Side-chain replacements in a minibinder against RbfA

The target is the 30S ribosome-binding factor RbfA from a Chloroflexota bacterium.

Target sequence: MMARRIQRVEKNLQRIIGQIIDEELNPPGLVSVMDVTCDSGLTQARVAVSVYTKTDDVNPAVDYLAAHVGFIRHELSIRAKMRRTPKIRFILDTSLEDGQSMIDYIADLTDSR

Starting binder sequence: DPELEEIKREMREVIEELEAVGSPEAEVVRQRLEKIEIYEELARNNPGARESLIRQGRRVIRRAQ

The predicted pose of the binder on its target:
Amino acid sequence: MMARRIQRVEKNLQRIIGQIIDEELNPPGLVSVMDVTCDSGLTQARVAVSVYTKTDDVNPAVDYLAAHVGFIRHELSIRAKMRRTPKIRFILDTSLEDGQSMIDYIADLTDSR
Amino acid sequence: DPELEEIKREMREVIEELEAVGSPEAEVVRQRLEKIEIYEELARNNPGARESLIRQGRRVIRRAQ
Repeated sequence: MMARRIQRVEKNLQRIIGQIIDEELNPPGLVSVMDVTCDSGLTQARVAVSVYTKTDDVNPAVDYLAAHVGFIRHELSIRAKMRRTPKIRFILDTSLEDGQSMIDYIADLTDSR
Repeated sequence: DPELEEIKREMREVIEELEAVGSPEAEVVRQRLEKIEIYEELARNNPGARESLIRQGRRVIRRAQ
């Protein structure tokens, strides 16, 4: 069933992307991958992250992840053994504690980095 | 958290060994240890954060060896 396969991919991507960030990168603050949602064609992946910082500002972590999307996609292609890896965009998970609606932050969806 | 305390202890030992030979890798390990120390309290109530810090510490130890 297609829905069950997509859910397995989403769970696998969540685990692998978290591992890449922890093992190969050092963003400011503590970043956790909370959820991954893919379209049915597996062409795009929305990656929800939570950020804990001692400061009031989580934007440096978001900017760091956006700047490293190309590296993360490359590592993902190696580790996930996917013929094609989805384009990745990071979204900040501001969760119940703030009561804010989620703000979409789109890293470079297309190219160049 | 006994696993995280063990990791921090190992990192301190690795830092001392690297500093004794003047290796620049000591600074890499020290920066990661500092991050773990800053965020371990938050990890106490967040299992995902705990696993992340453990993974980060183990990776840096492994690379330094």

All structures and binding changes described here are computed predictions for each variant, not measurements.

The first mutant of the starting binder, the initial reference, carries K35->L and Y39->F. The predicted effect on affinity is strongly detrimental. In the reference, K35 on helix 2 hydrogen-bonds to target N26 and the backbone of P27 and G29, while binder Y39 lies against target G29, L30 and T53. The mutant cannot be placed reliably. Leucine's inability to make those bonds is a plausible cause, although the two replacements are not separated.

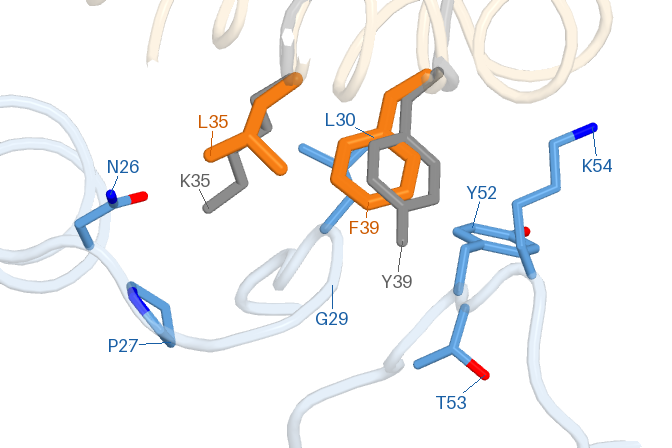
K35->L and Y39->F overlaid on the reference pose near target N26, P27, G29 and T53, with old side chains gray, new ones orange and target residues blue. Each close-up shows one of several predicted models, with close polar atoms joined by dashes; some don't hold up in repeat predictions, and the text doesn't count them.

For the mutant with K35->R and R63->H, we expect weaker binding than the reference's. Arginine at 35 keeps lysine's hydrogen bonds to the target loop, but histidine at 63, on helix 3, loses the salt bridge to target E24. That loss probably outweighs the contacts gained by binder Y39, L42 and N46.

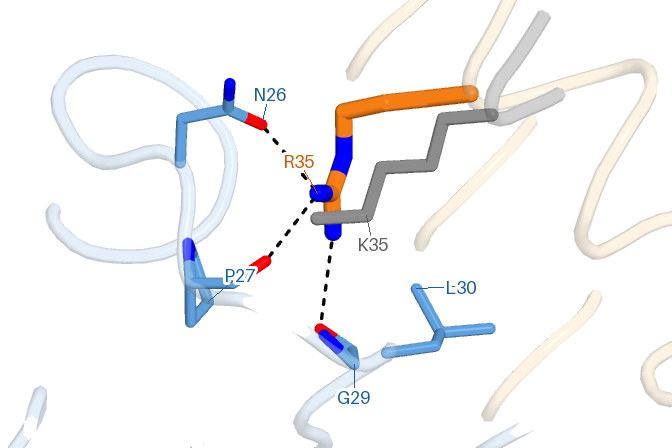
K35->R beside target N26, P27, G29 and L30.

Introduced together, N45->D and S52->H are predicted to be neutral for binding. Binder position 45 has no stable contact in either form. On helix 3, H52 trades serine's hydrogen bond to target D22 for packing against L30 and V31 and bonds to S32 and the V31 backbone. The exchange appears roughly even, and the reference is unchanged.

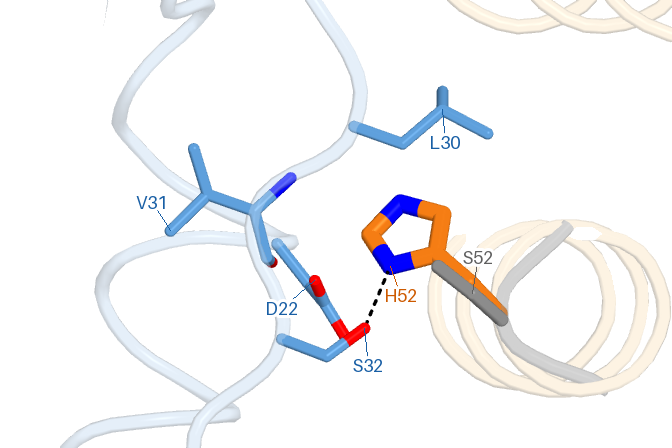
S52->H near target D22, L30, V31 and S32, with the old binder overlaid on the new pose.

Relative to the reference, I38->V with R59->L gives a poorer predicted binder. Valine on helix 2 still touches target K54. Leucine on helix 3 still rests against target E23 but cannot form arginine's salt bridge to E24, suggesting that this acidic helix rewards positive charge beyond simple packing.

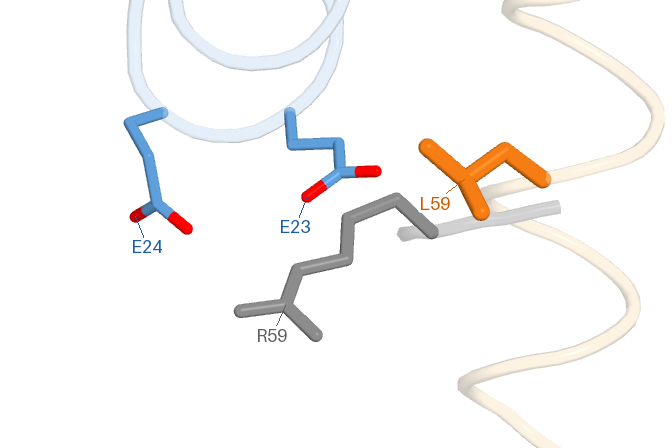
R59->L beside target E23 and E24.

The next mutant pairs I38->V with R55->E, and no appreciable effect on affinity is expected. V38 now only grazes target K54, and E55 gives up arginine's packing on target Q19 and D22 and its salt bridge to D22. Binder S52 and Q56 also lose their bonds to D22. New contacts, from binder R59 to the target G18 backbone and from binder N46 and A49 to target Y52, may compensate. Neither replacement is kept.

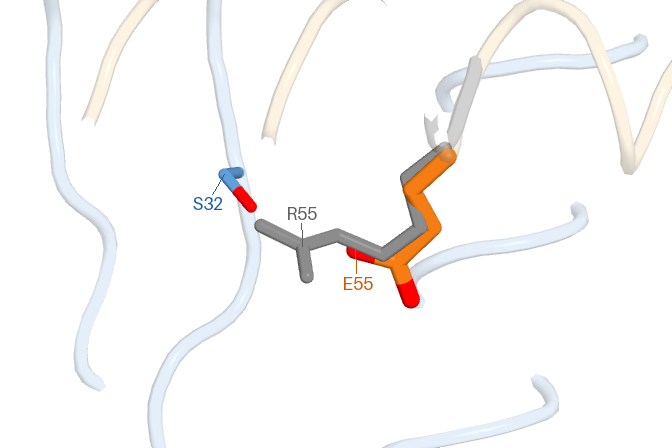
R55->E near target S32, with the old binder overlaid on the new pose.

With K35->H and A49->S, we expect much weaker binding than the reference's. No reliable complex emerges. Binder A49 only brushes target L30 in the reference, so suspicion falls on position 35, where the shorter, mostly neutral histidine may fail to reach the loop carbonyls that lysine and arginine engage.

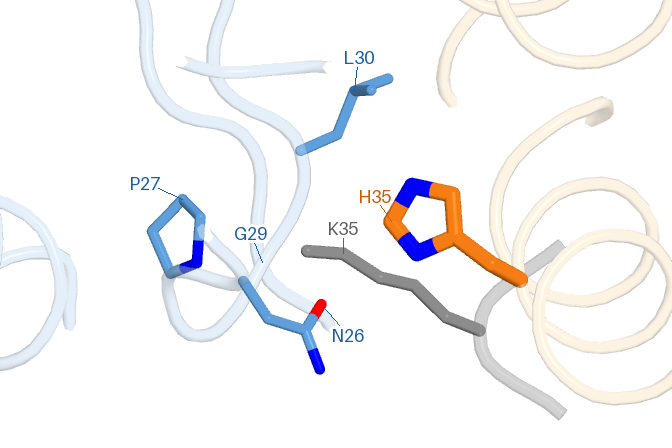
K35->H beside target N26, P27, G29 and L30.

In this binder, R32->M plus L53->F is a large predicted setback for binding. Reference R32, on helix 2, bonds to the target D22 backbone and lies against N26, while binder L53, on helix 3, meets target L30. The mutant's placement is uncertain, and either a lost hydrogen bond or crowding by the aromatic ring could be responsible.

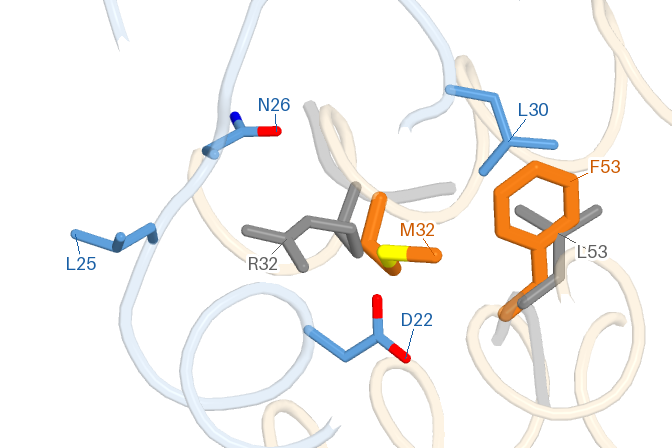
R32->M and L53->F overlaid on the reference pose near target D22, L25, N26 and L30.

Compared with the reference, K35->M and I38->M make a far poorer binder in the prediction. No dependable pose shows whether M38 preserves isoleucine's contact with target K54. Methionine at 35 approaches lysine's length but lacks its charged amine, again suggesting that the target loop needs a hydrogen-bond donor as well as reach.

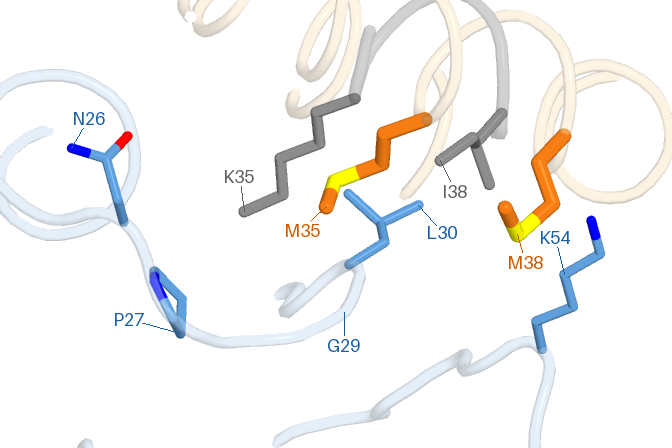
K35->M and I38->M beside target N26, P27, G29, L30 and K54.

For S52->A with Q56->R, the predicted effect on affinity is strongly beneficial. Both helix 3 positions give up hydrogen bonds to target D22. A52 lightly touches target L30 and S32, while R56 stays against target D22 and bonds to N26 and the L25 backbone. The pose shifts, bringing binder K35 against target L30 and binder N46 and A49 against target Y52, while binder I38 leaves target K54. The longer donor and the new seating may both contribute. This mutant becomes the reference.

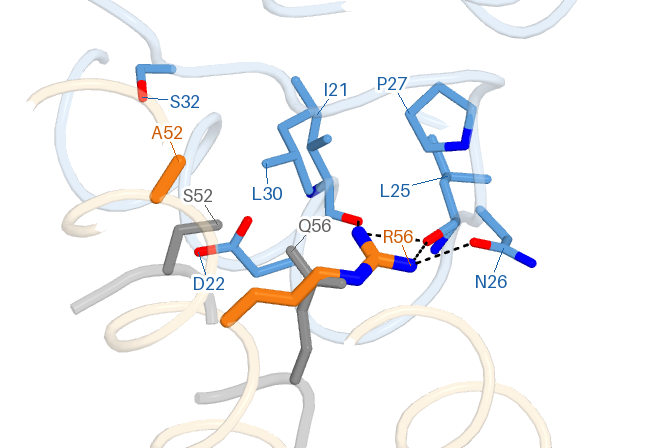
S52->A and Q56->R among target D22, L25, N26, L30 and S32.

For the mutant carrying A49->I and R59->I, we expect binding far weaker than the new reference's. In that reference, A49 rests on target Y52, and binder R59 bonds to the target G18 backbone, lies along Q19 and D22, and forms a salt bridge with D22. The mutant has no trustworthy placement. Isoleucine cannot supply those polar interactions at 59 and may be too bulky at 49.

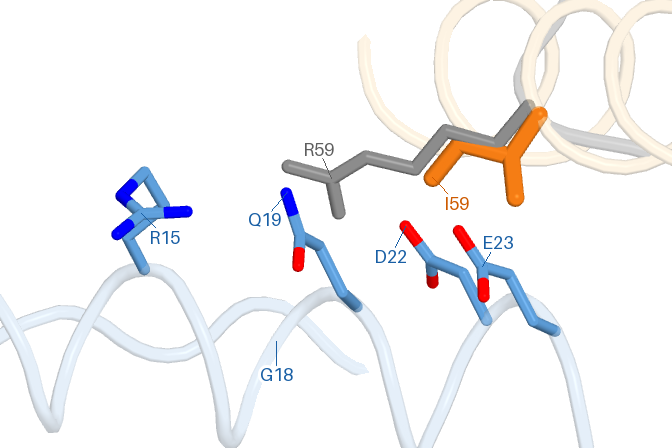
R59->I overlaid on the reference pose near target G18, Q19, D22 and E23.

Introducing R32->M and G48->M is a major setback for modelled binding. Reference R32 now bonds to the backbone of target E23 and L25, and binder G48 only skims target Y52. As with the earlier M32 mutant, no convincing complex forms, which points to a need for arginine's donor groups without isolating that replacement.

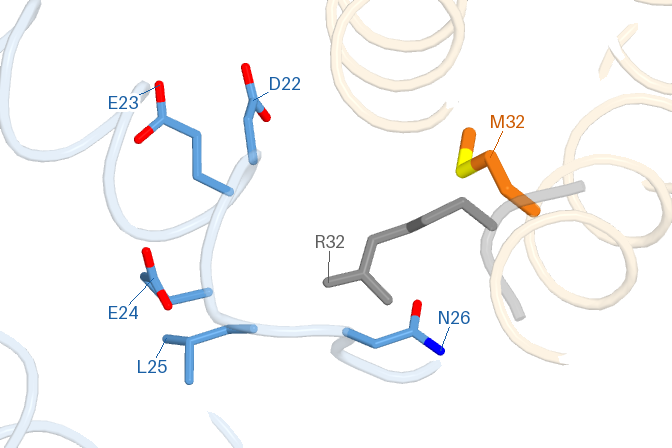
R32->M beside target D22, E23, E24, L25 and N26.

Against the reference, L42->Q with R56->K yields a much poorer predicted binder. Q42 on helix 2 keeps contact with target Y52 and exchanges T53 for K54. Binder K56 gains a salt bridge to target D22 and a bond to the V31 backbone but loses arginine's bonds to L25 and N26, and binder R55 loses its own bond to V31. Either this rearrangement or a polar residue against the target Y52 ring may be costly.

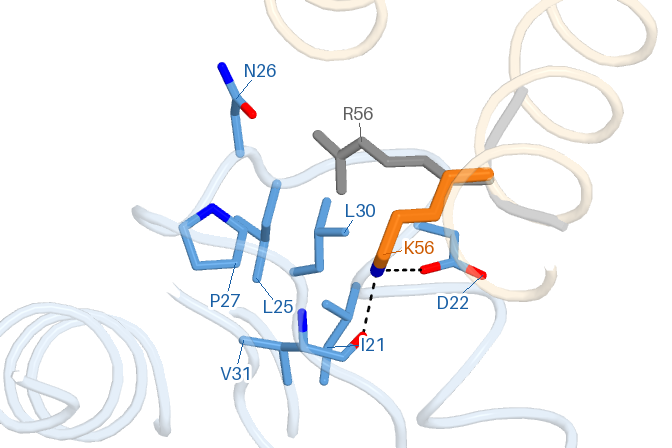
R56->K among target D22, L25, N26, L30 and V31.

The computed effect of K35->P and Y39->F on affinity is severely detrimental. The binding mode is unresolved. Proline removes lysine's bonds to the target loop and probably distorts helix 2, while phenylalanine lacks the hydroxyl through which Y39 can bond to the target G29 backbone.

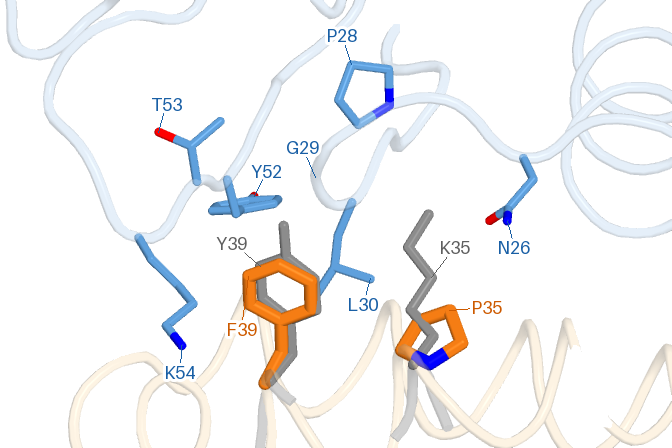
K35->P and Y39->F overlaid on the reference pose near target N26, G29, L30 and T53.

With R32->Q and R63->E, binding is expected to fall far below the reference's. No credible pose is obtained. Glutamine may be too short to maintain arginine's bonds to the target E23 and L25 backbone. Binder R63 forms salt bridges with target E23 and E24, so glutamate would plausibly be repelled there, despite the nearby positive charge of target R79.

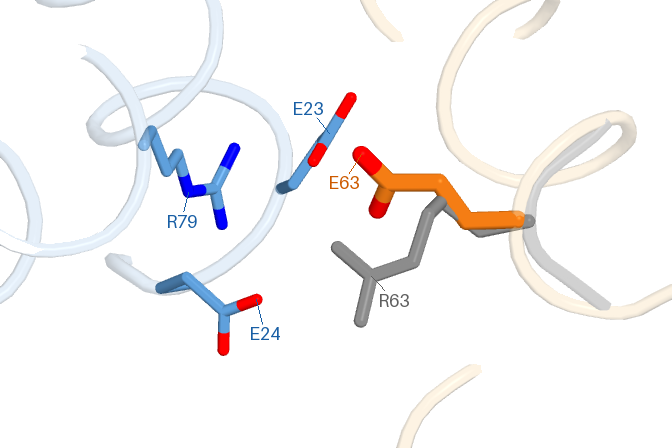
R63->E overlaid on the reference pose near target E23, E24 and R79.

Placed in this binder, G48->Q and R56->Q are a predicted setback for binding. Q48 makes only a glancing contact with target L96. Binder Q56 remains against target D22 but exchanges the bonds to L25 and N26 for one to the V31 backbone, and binder R59 loses its bond to target G18. The sparser hydrogen bonding may explain the decline.

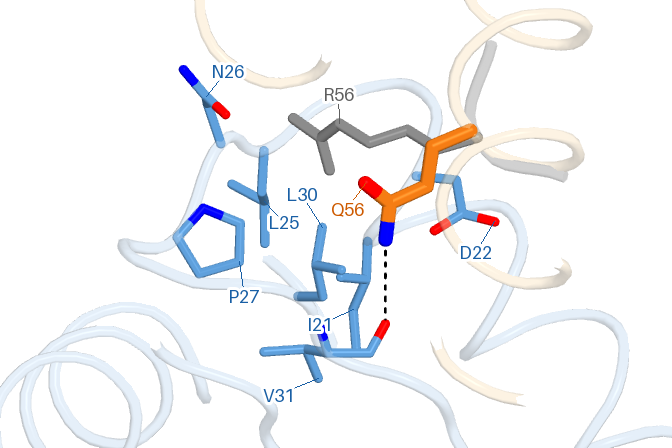
R56->Q among target D22, L25, N26 and V31.

Relative to the reference, V28->R with R56->Q makes a better predicted binder. Valine at 28, on helix 2, has no stable contact, whereas arginine bonds to the target E23 backbone and forms a salt bridge with E24. Binder Q56 makes the same contacts as in the preceding mutant, so the added charge pair is the likelier source of the gain. This mutant becomes the reference.

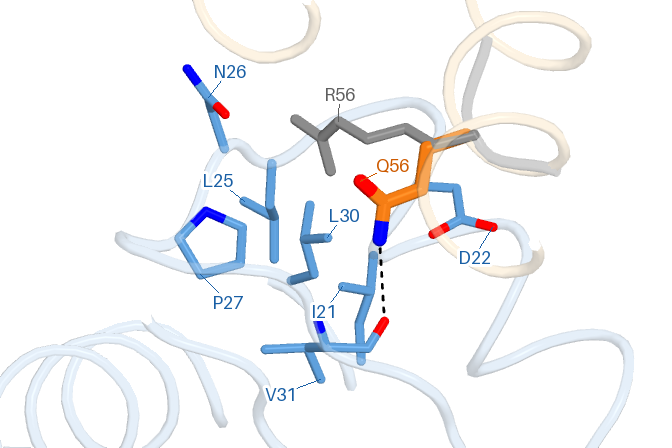
R56->Q beside target I21, D22, L25, N26 and V31.

For Y39->D with A52->L, the expected effect on affinity is strongly detrimental. Y39 bonds to the target G29 backbone and covers G29, L30, T53 and K54, whereas aspartate scarcely reaches G29 and L30. Binder L52 gains packing on target L30, S32 and Y52, but binder K35 and R55 lose their bonds to target N26 and V31, respectively. Loss of the ring is a likely cause, although leucine's bulk may contribute.

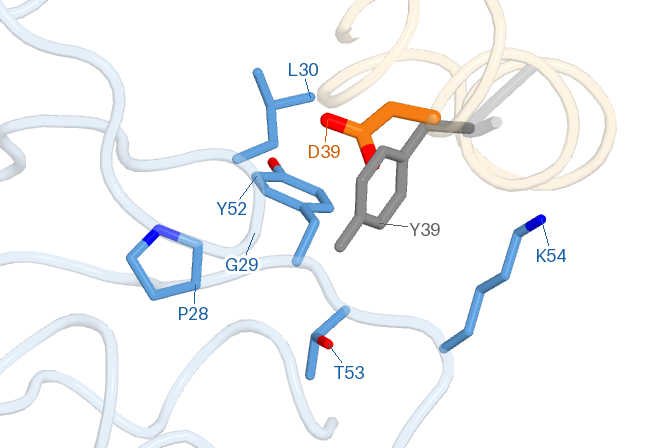
Y39->D beside target G29, L30, T53 and K54.

The best design overall carries V28->R and S52->A, with position 56 returned to its original glutamine. It is predicted to bind far better than the starting binder, and its interface is modelled with confidence.

Final binder sequence: DPELEEIKREMREVIEELEAVGSPEAERVRQRLEKIEIYEELARNNPGAREALIRQGRRVIRRAQ

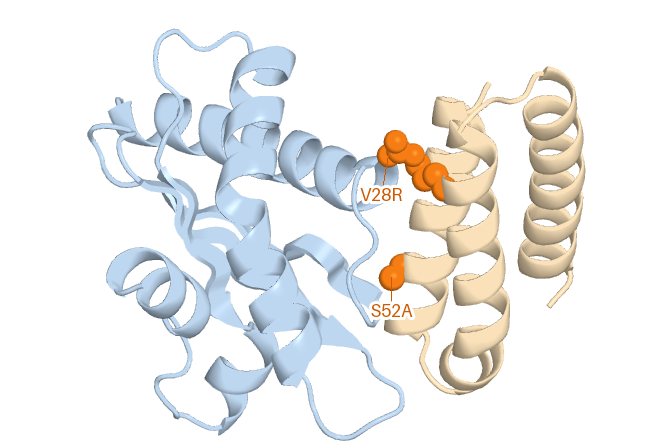
The final complex, with the target pale blue, the binder pale orange and the side chains that differ from the start as orange spheres.

The predictions favor long, positively charged side chains facing the target's acidic D22 to E24 stretch, particularly arginines at binder positions 28, 32, 59 and 63, which supply salt bridges or backbone hydrogen bonds. They also favor a long cationic donor at binder position 35 for the target N26 to G29 loop, with tyrosine at 39 spanning target G29, L30, T53 and K54. Binder L42, N46 and A49 cover target Y52, and binder L53 meets target L30. In the binder, alanine suits position 52, arginine and glutamine both appear at 56 in improved designs, and position 55 tolerates charge reversal, at least in the starting pose.

Because every mutant contains two replacements, these individual preferences remain inferences. The predictions argue against hydrophobic residues, histidine or proline at binder position 35, against removing the positive charge at 32, 59 or 63, and against replacing Y39 with a small acidic residue.